The binder covered a surface of the phosphohistidine phosphatase SixA, from Oceanospirillaceae, made largely of loops and neighbouring strands, where exposed hydrophobic side chains lay among charged ones. All structures and binding effects described here were computed, not measured.

Target sequence: MRLVIVRHGAAVPGGDLDAERVLQPQGHDQAVAAGKWLRSRDFTAAQVLSSPYIRARQTAEHICDEVGLPEPALQEVLTPDTSAQLAVELLTQLTSDVIIVSHLPLVGRVASLLVEGQVLDQPWSTGECWVLEGDVYAAGCMQVSAVWYPGCVE

Starting minibinder, 73 residues: SKSLAEEYQELIRFFKERAEGILRAQAEEFEEILNELLELLAAGDTGEAAQELAEEAGIYGRFFREERRRMAQ

Folding the sequences together gives this model.
């Protein structure tokens, strides 16, 4: 099993409705670059799962376009306030490689739960991608095989 | 006593001097987050942007505090 965990690109600050904050131009560029990197890895994910928040959806759409996948499937368990345990429960039901697009702190907590078996905070830049590998999507059963972040381009 | 901002600045310096790859890039991002937060606070801005930066800075600060502890073992 291979899992890619992506934090949405840089978004406009503030506003009345957090779920409706959109990507800034830089955030769009980060998402496109992340998608290009994933394509270069010959990643064969079955689907992209995304938080329904607009900034995550926009990021996921760029990734889908770059890697040649259908539009993302929206998942409420990938929203910012979700526990890492609930997000991992979604993953345990899957039998294929997937890309998930979500938010800080959840991306770091999911990664820590899968890799270390504990919910821990993990720094994560906008657009940053972690590739995890393991036999199963379960706590403590995966390891980090690759990391990409926008700053590693030039 | 040492302020939280001073502790974070020490952590940033420690890892920028010693770390490579993603760990160093994360230390550089921590510095950017902290600098932007401190600018907003100095201007008296405690709004939504400052709150988001403070939460993010906390995540980075706790992580690097623990990483430095692990390296001391």
């Amino acid at each position: 099993m291979r899992l890619v965990i992506v934090r949405h690109g840089a978004a406009v600050p503030g506003g009345d409705l957090d779920a409706e904050r959109v990507l800034q131009p830089q955030g769009h560029d980060q998402a496109v670059a992340a998608g290009k990197w994933l394509r270069s890895r010959d990643f064969t994910a079955a689907q992209v799962l995304s938080s329904p928040y607009i900034r995550a959806r926009q990021t996921a759409e760029h990734i889908c376009d770059e890697v040649g996948l259908p539009e993302p499937a929206l998942q409420e368990v990938l929203t910012p306030d979700t526990s890492a345990q609930l997000a991992v429960e979604l993953l345990t039901q899957l039998t294929s490689d997937v890309i998930i697009v979500s938010h800080l702190p959840l991306v770091g907590r999911v990664a820590s739960l899968l890799v270390e078996g504990q919910v821990l905070d993990q720094p994560w830049s906008t657009g940053e991608c972690w590739v995890l590998e393991g036999d199963v999507y379960a706590a403590g059963c995966m390891q980090v095989s690759a990391v990409w972040y926008p700053g590693c381009v030039e | 006593s040492k302020s939280l901002a001073e502790e974070y600045q020490e952590l940033i310096r420690f890892f920028k001097e010693r770390a490579e790859g993603i760990l160093r890039a994360q230390a550089e991002e921590f510095e950017e987050i902290l600098n932007e937060l401190l600018e907003l606070l100095a201007a008296g801005d405690t709004g939504e942007a400052a709150q988001e930066l403070a939460e993010e800075a906390g995540i980075y600060g706790r992580f690097f505090r623990e990483e430095r502890r692990r390296m001391a073992q």

Two binder helices formed the interface. Helix 2 lay against target P123, S125, V147 and Y149. Helix 3 ran from target G14, R21 and R7, past L104 and P105, to the loop spanning D121 to W124.

## Step 1: Two arginines

The first variant was E29→R/I59→R. In the starting binder, E29 hydrogen-bonded to target S125, and I59 rested on target L104, P105 and D121. Predicted binding was far weaker, and the binder sat differently. R29 lay against target Y149, while R59 still touched target L104 but came close to R7. Repulsion between those neighbouring arginines may have added to the loss of the serine bond, though neither edit was tested alone.

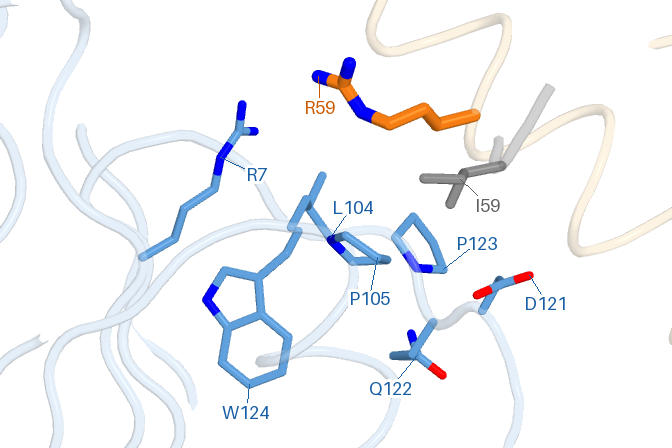
I59→R near target R7, L104, P105 and D121, with the old side chain in gray, the new one in orange and target residues in blue. Only one of the repeated predictions is pictured each time, with dashes for its possible hydrogen bonds; some don't hold up in repeat predictions, and the text doesn't count them.

## Step 2: Positions 22, 26 and 60

I22→L/Q26→R/Y60→F altered an isoleucine touching target V147 and Y149, and two residues that hydrogen-bonded to the target backbone, Q26 at P123 and Y60 at W124. Computed binding hardly moved, so the start remained the current lead. L22 kept only target Y149, and both backbone bonds disappeared, but R26 formed a salt bridge with target E128. That gain may have offset the losses.

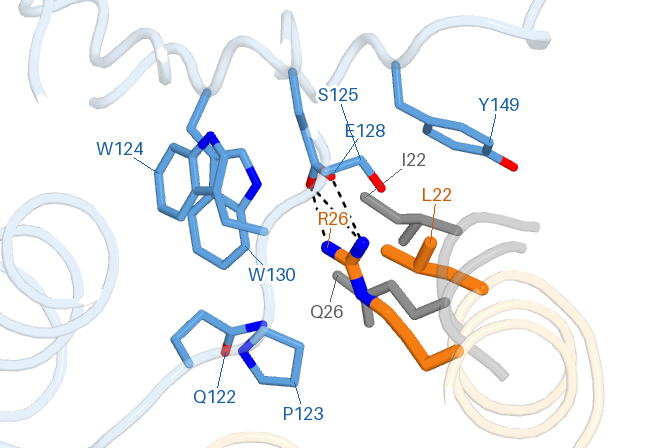
Q26→R and I22→L beside target P123, E128, W130 and Y149.

## Step 3: Hydrophobic edits on helix 3

E56→L/I59→W replaced the glutamate paired with target R7 and the isoleucine seated on target L104 and P105. The predicted effect was strongly negative. No reliable pose emerged, so the new contacts were unknown. Loss of the charge pair and crowding by tryptophan were both plausible causes.

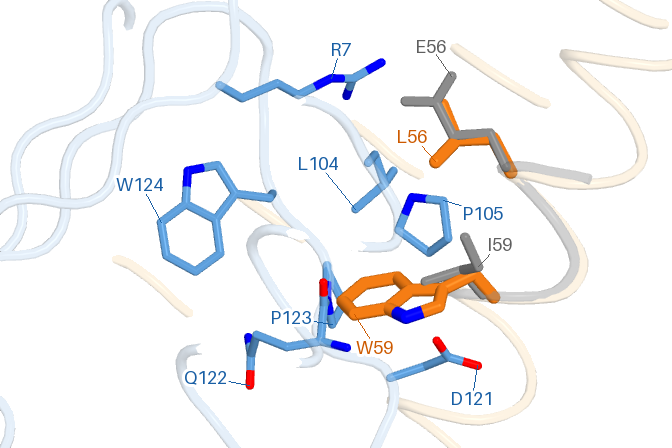
I59→W and E56→L laid onto the earlier pose, near target R7, L104 and P105.

## Step 4: A shorter acid

E29→D shortened the side chain bonded to target S125 by one carbon. Predicted binding was about the same, and the edit was not kept. Aspartate preserved both the hydrogen bond and the packing, suggesting that either acid could reach the serine.

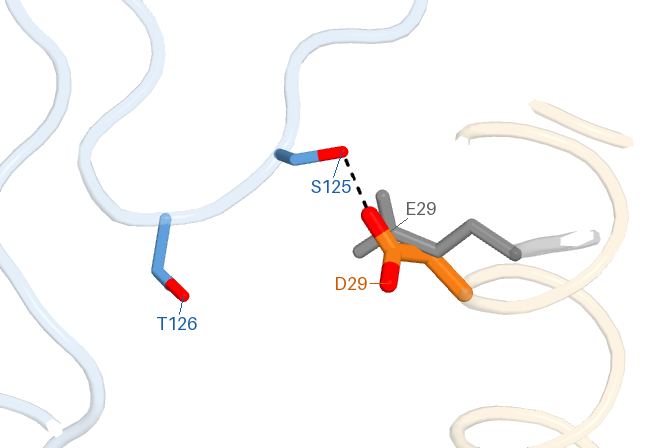
E29→D next to target S125 and T126.

## Step 5: Three small residues

In S1→H/A25→V/G58→E, only A25 had a steady partner, target Y149. The predicted effect was neutral, leaving the current lead in place. V25 touched the same tyrosine, apparently gaining little from its extra bulk, and H1 and E58 made no lasting contact.

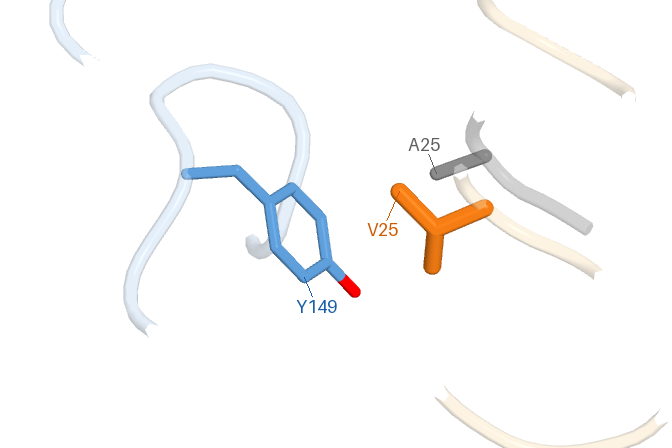
A25→V beside target Y149.

## Step 6: Charge reversal at 66

E66→R changed a helix 3 glutamate that had no consistent contact with the target. Computed binding went up, and this variant became the current lead. R66 lay against target L120 and hydrogen-bonded to the backbone of D121. Arginine probably suited this loop because its long stem can pack while its tip donates hydrogen bonds, which a carboxylate cannot do.

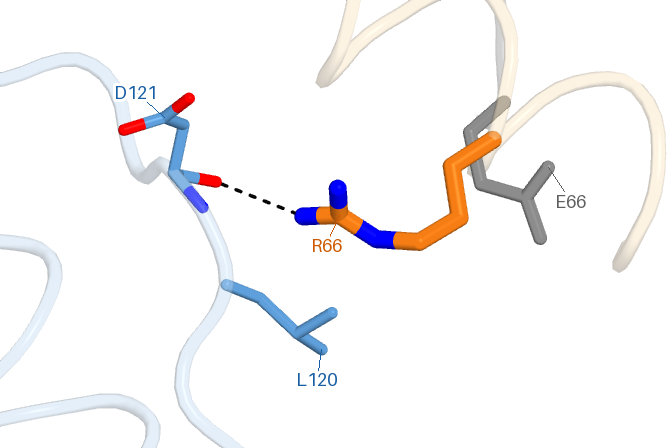
E66→R with target L120 and D121.

## Step 7: Three charges on helix 3

E56→A/R62→Q/R66→W replaced the binder's partners for target R7, the D121 side chain and the D121 backbone, respectively. Predicted binding was much weaker. A56 only grazed target L104, and neither Q62 nor W66 held a contact. The binder shifted, bringing its E55 onto target P105 and its E48 against the like-charged target D18. Removing several polar anchors together probably loosened the helix, but their shares could not be separated.

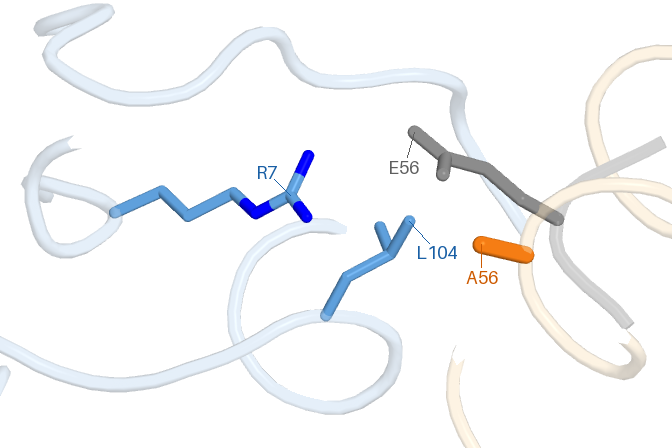
E56→A near target R7 and L104.

## Step 8: Tyrosine at 62

R62→Y exchanged an arginine that formed a salt bridge with target D121 while sitting near target R109. Computed binding went down. Y62 merely brushed target L120 and D121, and binder R66 lost its backbone hydrogen bond. The salt bridge therefore seemed to outweigh any repulsion from R109, and it may also have helped position R66.

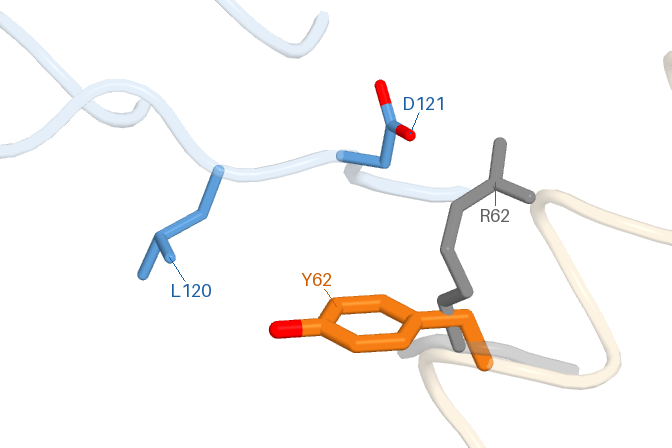
R62→Y beside target L120 and D121.

## Step 9: Tyrosine at 52

E52→Y put an aromatic ring in place of the acid paired with target R21. The predicted effect was large and negative, and the binder could not be placed with confidence. Since this edit stood alone, it pointed to an important role for the salt bridge, which neutral tyrosine cannot form.

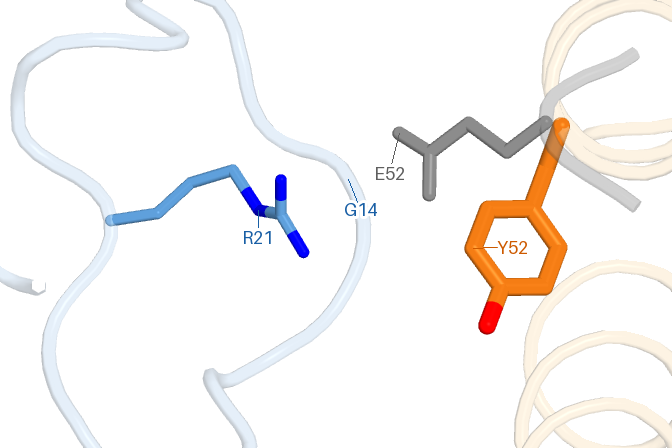
E52→Y near target G14 and R21.

## Step 10: Aspartate at 29 again

E29→D was repeated with R66 present, again changing the partner of target S125. Computed binding stayed level, and E29 was retained. D29 kept the hydrogen bond but no longer packed against the serine, hinting that the bond was the more useful part of this contact.

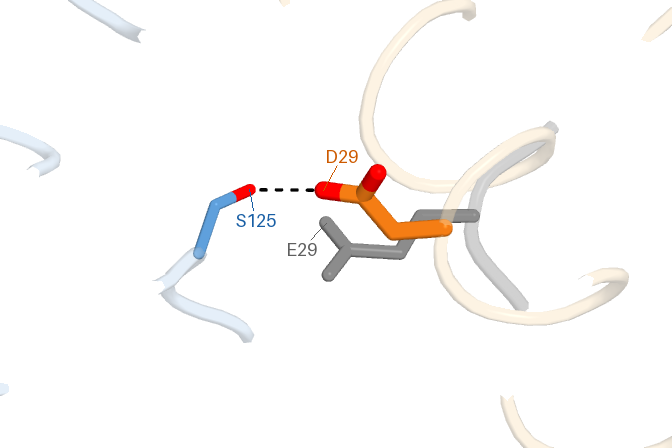
E29→D with target S125.

## Step 11: Positions 22 and 60

Next came I22→L/Y60→R. In the current lead, I22 touched target V147 and Y149, while Y60 rested on target P123 without its earlier bond to W124. Predicted binding was stronger, and both edits were carried forward. L22 held the same partners, and R60 both touched target P123 and bonded to the W124 backbone, despite lying near target R7. The restored bond or a better leucine fit could have helped, but neither was isolated.

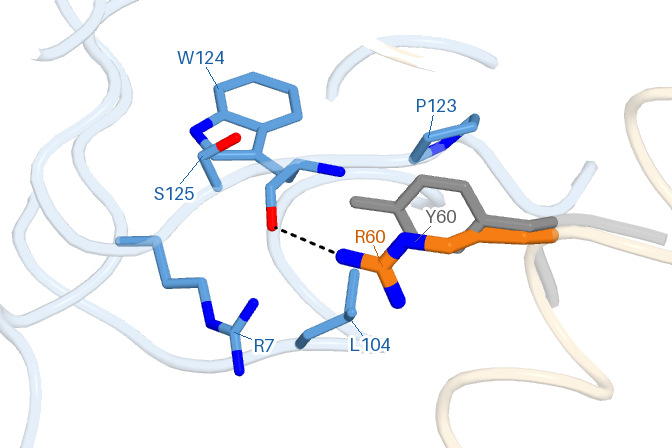
Y60→R among target R7, L104, P123 and W124.

## Step 12: Methionine at 60

R60→M swapped the arginine that contacted target P123 and W124 for a flexible, uncharged side chain. The predicted effect was negative. M60 still lay on P123 but made no backbone bond, and binder E29 lost its packing against target S125. In this setting, a hydrogen-bond donor seemed worth more than relief from the charge of target R7.

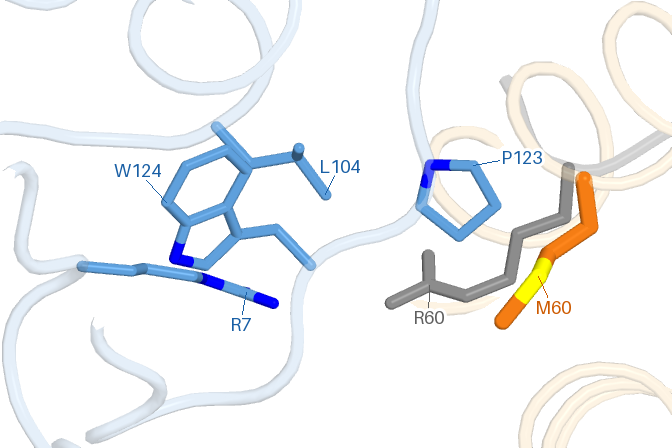
R60→M near target R7, P123 and W124.

## Step 13: Lysine at 26

Q26→K changed a glutamine whose only contact by then was packing against target P123. Computed binding went down sharply, with no trustworthy pose to explain why. Positive charge alone seemed an insufficient reason, because arginine had been tolerated here alongside the other edits of step 2.

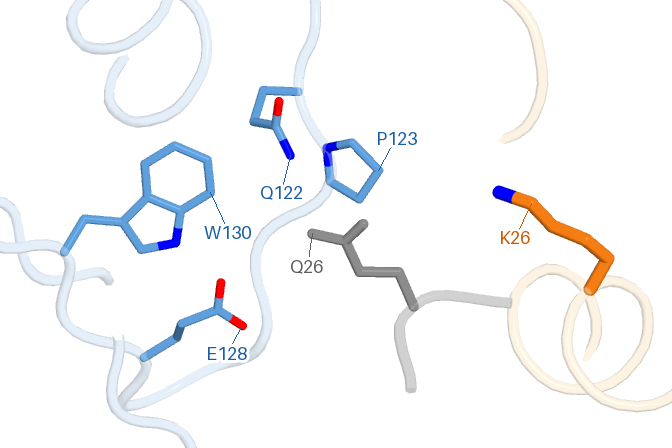
Q26→K laid onto the earlier pose, near target Q122, P123, E128 and W130.

## Step 14: Histidine at 29

E29→H replaced the acid bonded to target S125 with a ring. Predicted binding became far weaker, and the binder's placement was uncertain. Given that aspartate had been tolerated twice, the site probably preferred a carboxylate, whose charge and shape histidine could not reproduce.

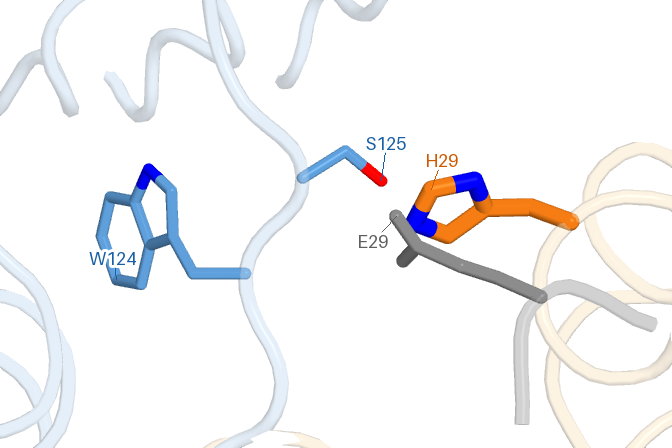
E29→H laid onto the earlier pose, beside target W124 and S125.

## Step 15: Histidine at 26

Q26→H put the same ring in place of the glutamine on target P123. The predicted effect was positive, making this the current lead. H26 stayed on P123 and also packed against target E128 and hydrogen-bonded to it. The compact, rigid ring may have presented a donor to that glutamate more effectively than glutamine or lysine could.

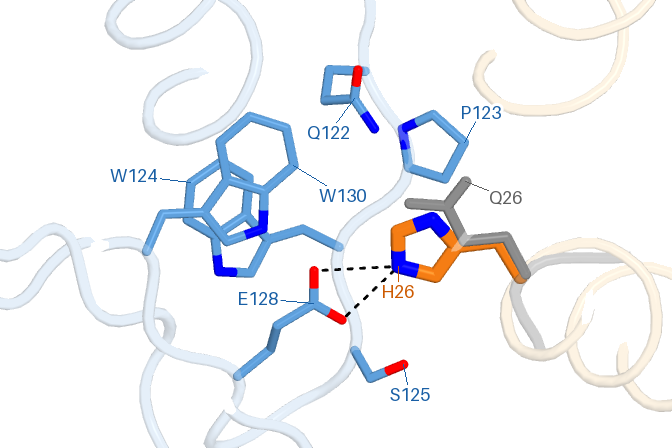
Q26→H among target P123, S125, E128 and W130.

## Step 16: Positions 48, 49 and 60

E48→P/A49→R/R60→Y combined three helix 3 edits. In the current lead, E48 hydrogen-bonded to the backbone of target G15, and A49 had no steady partner. R60 lay on target P123 near R7, no longer bonded to W124. Computed binding went up, and all three edits were kept.

P48 sat against target G14, R49 found no partner, and Y60 touched target P123 and bonded to the W124 backbone. Binder H26 lost its packing against target E128 but kept the hydrogen bond. Tyrosine may have helped by offering a donor without a positive charge, and proline may have steadied the early part of the helix, but no single edit could be credited.

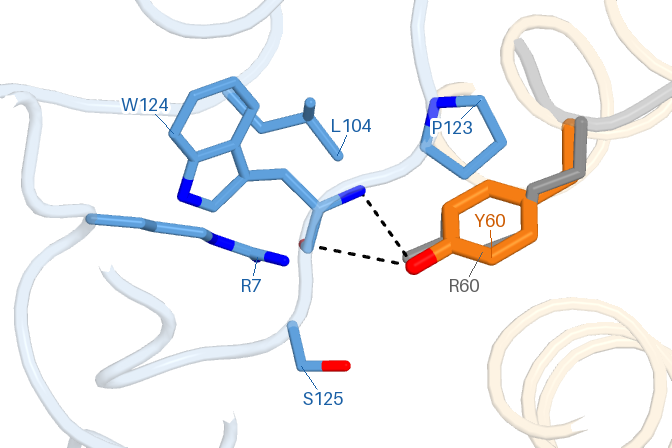
R60→Y with target R7, L104, P123 and W124.

## The resulting design

The step 16 variant was the best overall, with predicted binding far stronger than the start's and a confidently modelled interface. Its net edits were I22→L/Q26→H/E48→P/A49→R/E66→R. In this complex, binder L22 also reached target W130, and binder R70 paired with target E116.

Final sequence: SKSLAEEYQELIRFFKERAEGLLRAHAEEFEEILNELLELLAAGDTGPRAQELAEEAGIYGRFFRRERRRMAQ

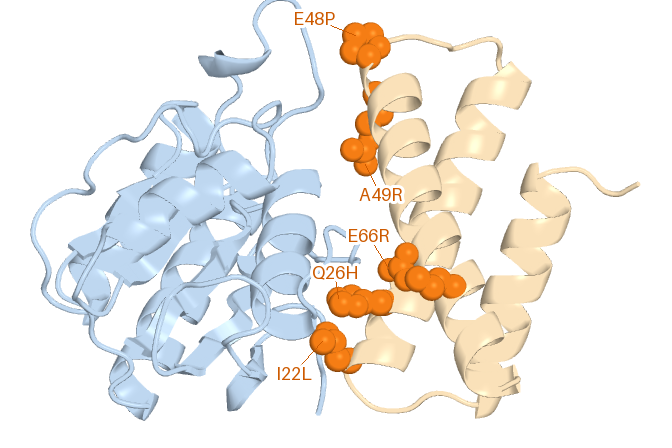
The whole final complex, with the target in pale blue, the binder in pale orange and side chains that differ from the start as orange spheres.

## What the predictions favored

On helix 2, the predictions favored an aliphatic residue at 22 against target V147 and Y149, histidine at 26 for target E128, and either acid at 29 for target S125. Alanine and valine both appeared acceptable at 25.

On helix 3, they favored acids at 52 and 56 facing target R21 and R7, then arginines at 62 and 66 for the side chain and backbone of target D121. Between these charged anchors, binder I59 covered target L104 and P105, and the untested F63 covered target P123. Position 60 was best served by tyrosine or arginine, which could lie on P123 and donate to the W124 backbone, although that bond came and went between models.

The single edits to avoid, by these predictions, were lysine at 26, histidine at 29 and tyrosine at 52, followed by methionine at 60 and tyrosine at 62. Removing the acid at 56 or placing arginine or tryptophan at 59 also accompanied large computed losses, though only ever in combination with other edits.